# A nanobody against an Elizabethkingia T9SS sorting domain

A glutamate projects from a loop of the target, the T9SS sorting signal type C domain-containing protein of Elizabethkingia, and meets a cluster of arginines on a nanobody. Beside it lie strands bearing aliphatic side chains and accessible backbone. The structures and binding effects described here are a prediction model's presumably reasonable estimates, and none has been measured.

Target sequence: MTPIGNYYVNLQVSDPRFKLKSVTIYAIIGKPIIKLDNINLSMVKLPTEQLKPGKYLIKYTLSNNINQVMQLIRE

Starting nanobody: QVQLQESGGGLVQAGGSLRLSCAASGQTSGIKSMGWFRQAPGKEREFVALIDLEGGITYYADSVQGRFTISRDNAETTVYLQMNSLKPEDTAVYYCAASRSPYRVLARRMDYWGQGTQVTVSS

Folding the sequences together gives this model.
Amino acid sequence: MTPIGNYYVNLQVSDPRFKLKSVTIYAIIGKPIIKLDNINLSMVKLPTEQLKPGKYLIKYTLSNNINQVMQLIRE
Amino acid sequence: QVQLQESGGGLVQAGGSLRLSCAASGQTSGIKSMGWFRQAPGKEREFVALIDLEGGITYYADSVQGRFTISRDNAETTVYLQMNSLKPEDTAVYYCAASRSPYRVLARRMDYWGQGTQVTVSS
Repeated sequence: MTPIGNYYVNLQVSDPRFKLKSVTIYAIIGKPIIKLDNINLSMVKLPTEQLKPGKYLIKYTLSNNINQVMQLIRE
Repeated sequence: QVQLQESGGGLVQAGGSLRLSCAASGQTSGIKSMGWFRQAPGKEREFVALIDLEGGITYYADSVQGRFTISRDNAETTVYLQMNSLKPEDTAVYYCAASRSPYRVLARRMDYWGQGTQVTVSS
């Protein structure tokens, strides 16, 4: 995941067999903040403008229904 | 140059459902996203839900995720908010909003606003 600008970051699935279905952004303590649904793309811009600087967790669900988690550092 | 008209608000008991509609008119070709914000008395206007009009990606605040569904009419610039499992804390004036930029969820980034429709959820 590569941060771009002050208001979104790109989340991309590198394996061409799968697309994103949904993404949830969590505070590091586990509280959900915002959910994106109905993506159906290999890449999505995640809104980050509303996030204060800090660490966040990104849970995403792939088209095969497998969940993945990665860290986002909001500067 | 763009007008947003909400409808569907009202009084409902907790656990009930309402559907809000927002129709955009005027020079709507530049609108990239539409959605809903709400404001309860004494509180700041907060994000509820948004839909990207090009790709259909939907965005939800945590407080409504799983209970509210935003959708749109492909033939018209109209969005809907289906609100299920309503709680007293959902009581607010609901505002339709539209932006010429995608993926913006902050109220200050919205370019057009409706006049609001009251939703009241009683226990």

Numbering runs sequentially along each chain, without an antibody scheme. The nanobody's CDR3 loop surrounds that glutamate, target Glu49, while CDR2 and the adjoining framework run along target residues 32 to 39. Each design makes one mutation in the baseline, the best nanobody so far.

## 1. I57L

Ile57 in CDR2 rests against target Leu36 and Ile39. Exchanging it for its isomer leucine is predicted to impair binding severely. Leu57 keeps Ile39 and reaches target Leu41 and Val44, but leaves Leu36. The pose shifts, and binder Gly56 and Thr58 lose their hydrogen bonds to the target. Isoleucine's branching close to the main chain probably helps hold this segment in register.

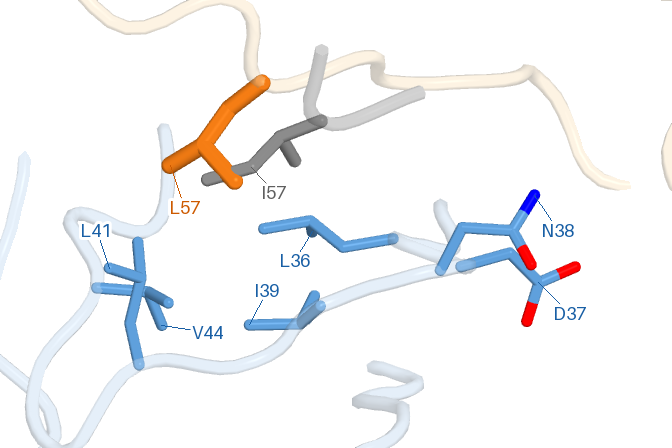
I57L near target Leu36, Ile39, Leu41 and Val44, with the old side chain gray, the new one orange and target residues blue. These views use one predicted model apiece and draw its polar contacts as dashes; the text goes by what most predictions agree on, which may be fewer bonds.

## 2. L106R

Leu106 in CDR3 lies against target Glu49 and Gln50. With arginine here, the design comes out far behind in the prediction, and no reliable pose emerges. Although a positive charge could complement Glu49, other arginines already attend it, so another may only add repulsion while sacrificing a compact nonpolar contact.

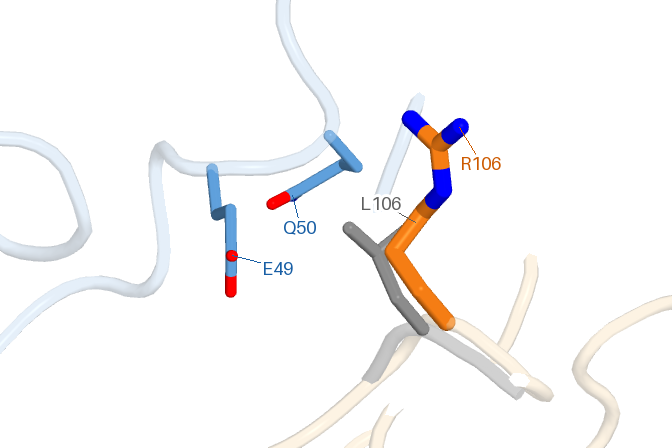
L106R overlaid on the earlier pose, beside target Glu49 and Gln50.

## 3. T58W

Thr58 in CDR2 hydrogen bonds to the backbone of target Asp37, partly through its own main chain. Tryptophan is expected to reduce affinity sharply. The model cannot place this variant with confidence. A bulky indole lacks threonine's hydroxyl and may keep the backbones too far apart to pair.

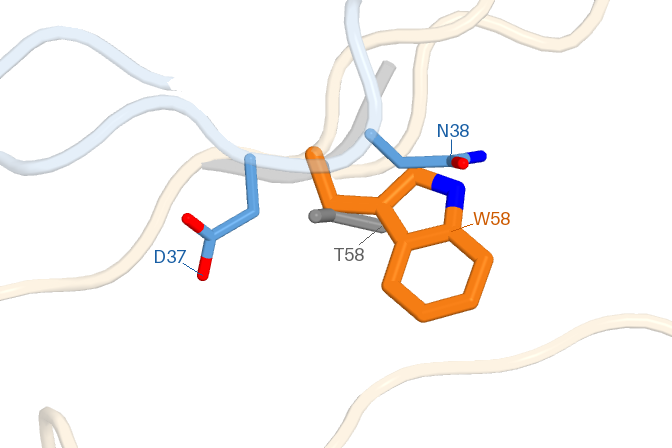
T58W superimposed on the earlier pose, with target Asp37 and Asn38.

## 4. G56Y

The backbone of Gly56 in CDR2 forms a hydrogen bond with target Asn38. The tyrosine variant is markedly inferior by the score, and its placement is uncertain. Glycine permits close approach and unusual backbone angles, either of which this turn may require.

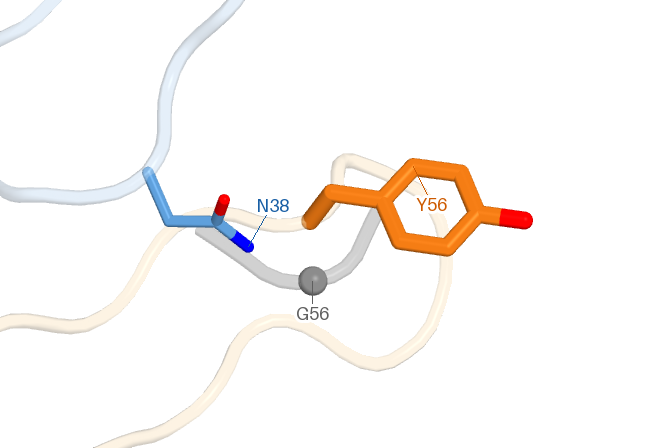
G56Y laid onto the earlier pose, next to target Asn38.

## 5. V105F

Val105 in CDR3 sits among target Ile34, Pro47 and Gln50. Phenylalanine is predicted to be very harmful, leaving no dependable pose. Both side chains are hydrophobic, so the likely difficulty is size: a space that suits valine may not admit a ring.

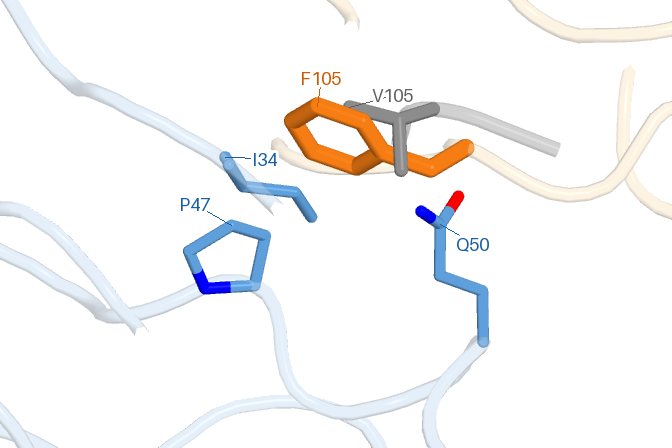
V105F with target Ile34, Pro47 and Gln50.

## 6. S101E

Ser101 in CDR3 has no persistent contact with the target. Replacing it with glutamate is predicted to improve binding, and this design becomes the baseline. Glu101 makes no lasting contact either, and binder Tyr59 loses its packing against target Ile34, so the contacts do not explain the gain. An indirect effect on the arginine-rich loop is possible.

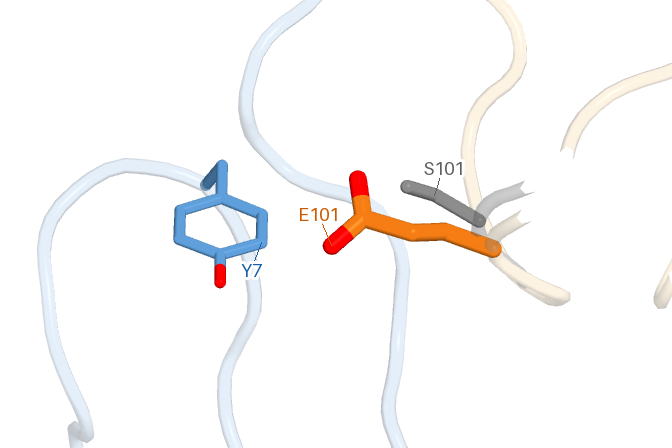
S101E in the vicinity of target Tyr7.

## 7. I57P

In the baseline, which now carries S101E, Ile57 still touches target Leu36 and Ile39. Proline puts the design well behind in the prediction. It retains both partners and adds target Val44, while binder Tyr60 packs against target Asp37. However, the hydrogen bond from binder Gly56 to target Asn38 disappears, as it does with leucine. Backbone geometry seems to matter more here than extra nonpolar contact.

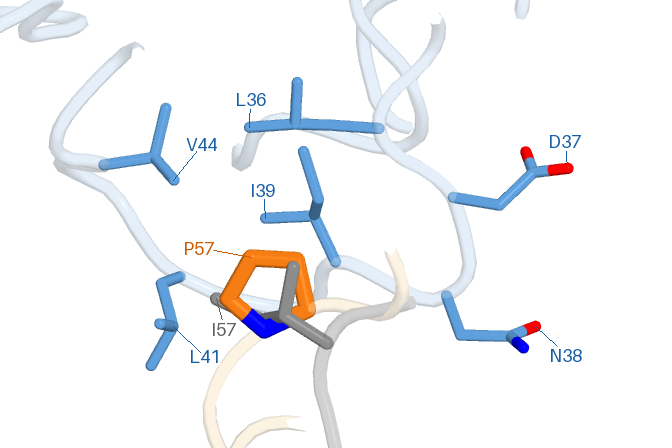
I57P among target Leu36, Asn38, Ile39 and Val44.

## 8. G56L

Leucine replaces Gly56, whose main chain bonds to target Asn38. A large drop in affinity is expected. The nanobody adopts a different pose, in which Leu56 pairs its backbone with that of target Gln12. Together with the tyrosine result, this suggests that the original arrangement cannot accommodate a sizeable side chain here.

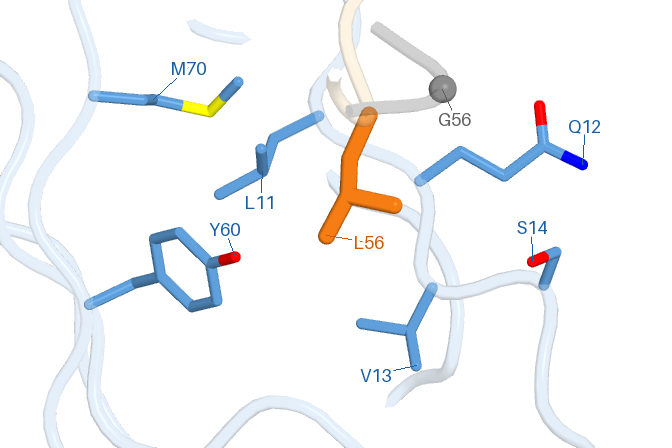
G56L with the old binder laid onto the new pose, near target Leu11, Gln12, Val13 and Ser14.

## 9. Y103F

Tyr103 in CDR3 packs against target Tyr8 and Lys45 in the current baseline. Phenylalanine, which lacks only the hydroxyl, is predicted to impair binding greatly and yields no convincing pose. The hydroxyl may help position the ring, but the packing contacts alone do not account for so large an effect.

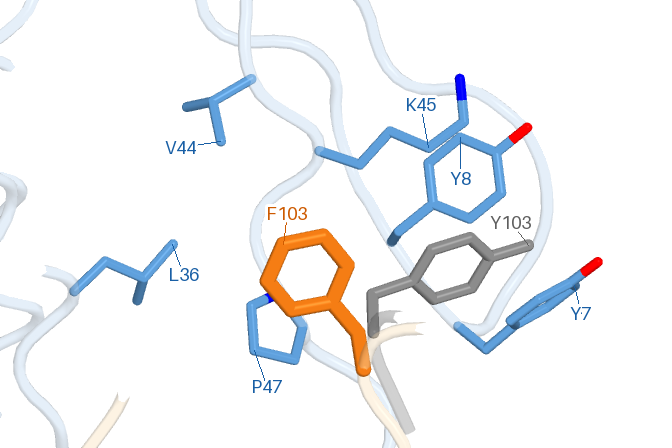
Y103F overlaid on the earlier pose, near target Tyr7, Tyr8 and Lys45.

## 10. G55E

Gly55 in CDR2 only grazes target Asn38. Glutamate at this position is expected to enhance affinity, and it joins S101E in the baseline. Glu55 packs against target Leu41 without forming a salt bridge. The benefit may therefore come from its methylene groups covering the leucine while the carboxylate stays solvated. Adjacent glycines can evidently differ greatly in their tolerance of a side chain.

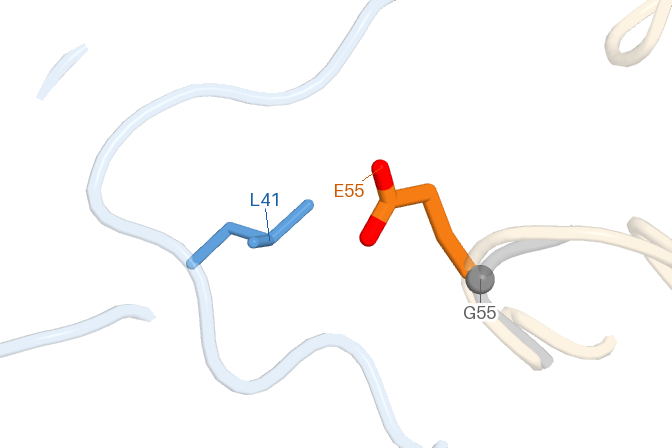
G55E beside target Leu41.

## 11. R108E

Arg108 in CDR3 forms a salt bridge with target Glu49. Reversing its charge with glutamate is predicted to be harmless, though it offers no clear gain, so the baseline keeps arginine. Glu108 has no stable contact with the target. The bridge appears dispensable, perhaps because binder Arg104 and Arg109 remain available to Glu49.

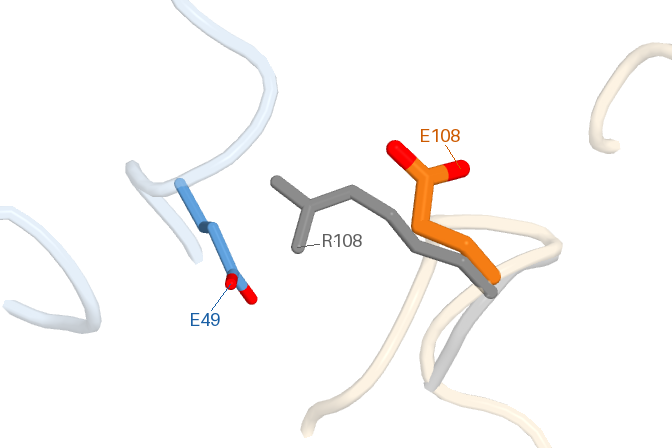
R108E and target Glu49.

## 12. R104I

Arg104 in CDR3 both leans on target Tyr7 and pairs with target Glu49. By the score, isoleucine is far inferior, and the model finds no trustworthy pose. A short, branched hydrocarbon cannot supply the charge and probably lacks the reach to serve both partners.

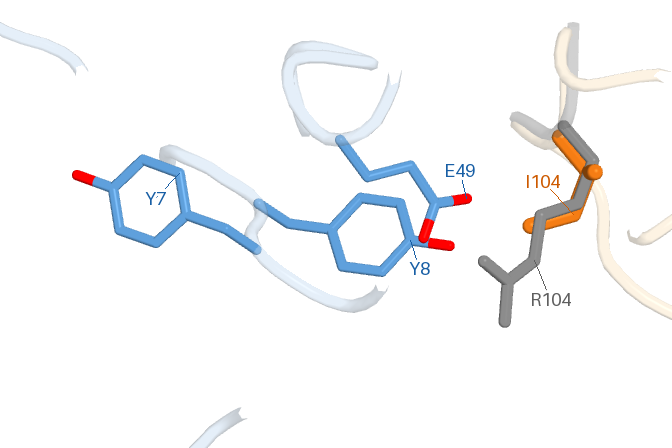
R104I near target Tyr7, Tyr8 and Glu49.

## 13. R104G

Glycine removes the Arg104 side chain that spans target Tyr7 and Glu49. This design falls far behind in the prediction, again without a settled pose. Crowding by isoleucine is thus unlikely to be the whole explanation at this position. Arginine itself seems to be needed, although neither variant separates its charge from its packing.

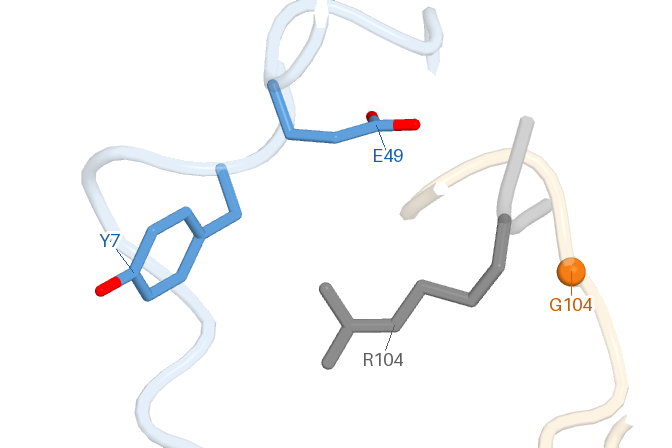
R104G with target Tyr7 and Glu49.

## 14. Y103W

Tryptophan offers a larger ring in place of Tyr103, which contacts target Tyr8 and Lys45. The mutation is expected to reduce affinity substantially. Yet Trp103 keeps both partners and also touches target Tyr7, so the contacts give no explanation. Like phenylalanine, it lacks the phenolic hydroxyl, which may matter more than ring area.

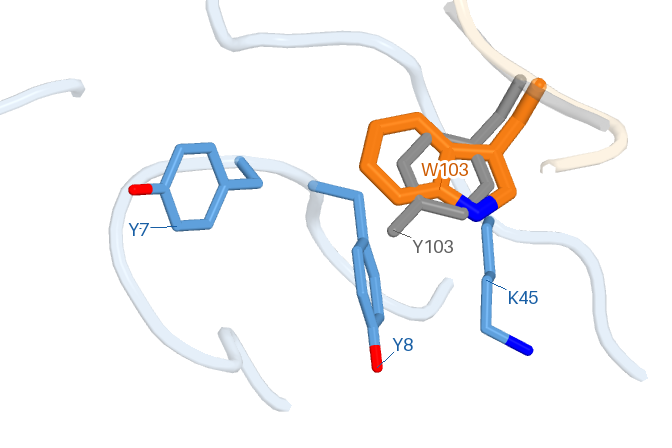
Y103W against target Tyr7, Tyr8 and Lys45.

## 15. Y59R

Tyr59 in CDR2 covers target Leu36 and Pro47. Arginine is predicted to be highly harmful, and the complex has no well-defined pose. A flat aromatic ring suits this nonpolar patch, whereas a flexible, charged chain would probably pack less well and be costly to bury.

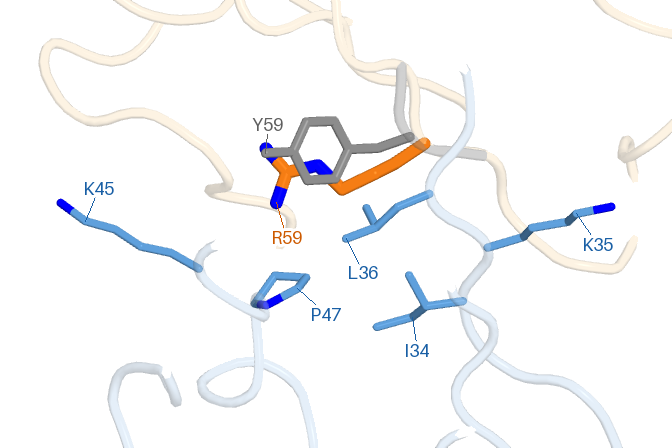
Y59R near target Ile34, Leu36, Lys45 and Pro47.

## 16. M110F

Met110 in CDR3 makes no sustained contact with the target. With phenylalanine, predicted binding is essentially unchanged, and the mutation is not retained. Phe110 also stays clear of the target. A salt bridge appears elsewhere, between binder Asp62 and target Lys31, without evident benefit. The position probably tolerates the exchange because it lies outside the interface.

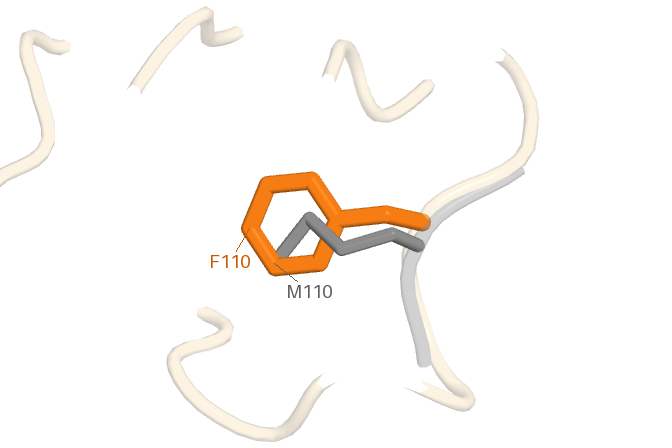
M110F, with no target residue close enough to be drawn.

## 17. Y103L

Leucine substitutes an aliphatic side chain for the Tyr103 ring that meets target Tyr8 and Lys45. It is predicted to impair binding heavily, and no credible pose results. Phenylalanine, tryptophan and leucine all fare poorly, which suggests that the site requires tyrosine's particular combination of shape and hydroxyl.

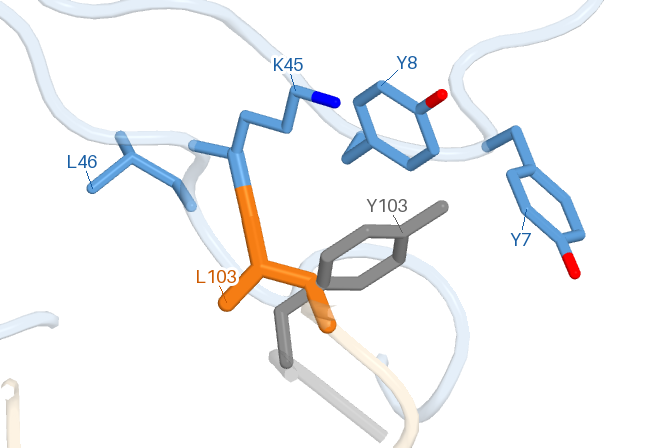
Y103L near target Tyr7, Tyr8, Lys45 and Leu46.

## What the target asks of a binder

The best design carries S101E and G55E. It comes out far ahead of the starting nanobody in the prediction, with a confidently modelled interface.

Final nanobody: QVQLQESGGGLVQAGGSLRLSCAASGQTSGIKSMGWFRQAPGKEREFVALIDLEEGITYYADSVQGRFTISRDNAETTVYLQMNSLKPEDTAVYYCAASREPYRVLARRMDYWGQGTQVTVSS

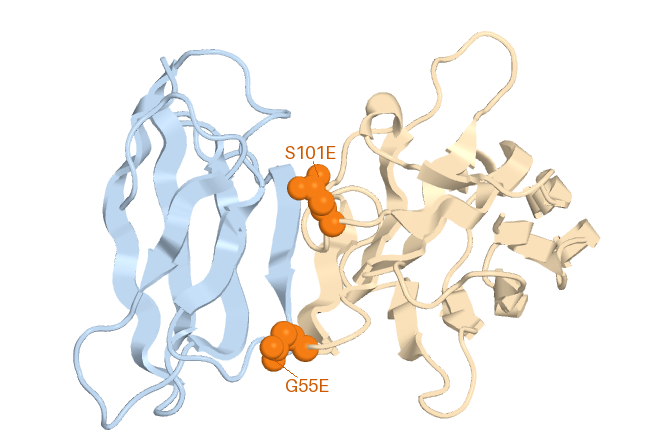
The whole final complex, with the target pale blue, the binder pale orange and the side chains that differ from the start as orange spheres.

The predictions favor preserving the backbone pairing along the target's strand, where binder Thr58, Tyr60 and Asp62 meet target Asp37, Lys35 and Ile33, respectively. In CDR2 they favor glycine at 56 for the approach to target Asn38, a small hydroxyl-bearing threonine at 58, and isoleucine at 57 and tyrosine at 59 over the nonpolar patch around target Leu36.

In CDR3 they favor tyrosine at 103 against target Tyr8 and Lys45, arginine at 104 between target Tyr7 and Glu49, and compact aliphatic residues at 105 and 106 near target Gln50. Binder Arg108 appears replaceable. Arg109 and the framework contacts, including binder Phe47 and Gln65, are untested.

The modelled gains lie at the margins, with glutamates at binder positions 55 and 101. The changes to avoid are added bulk at 56, 58 and 105, positive charge at 59 and 106, loss of Arg104, and even conservative exchanges at 57 and 103.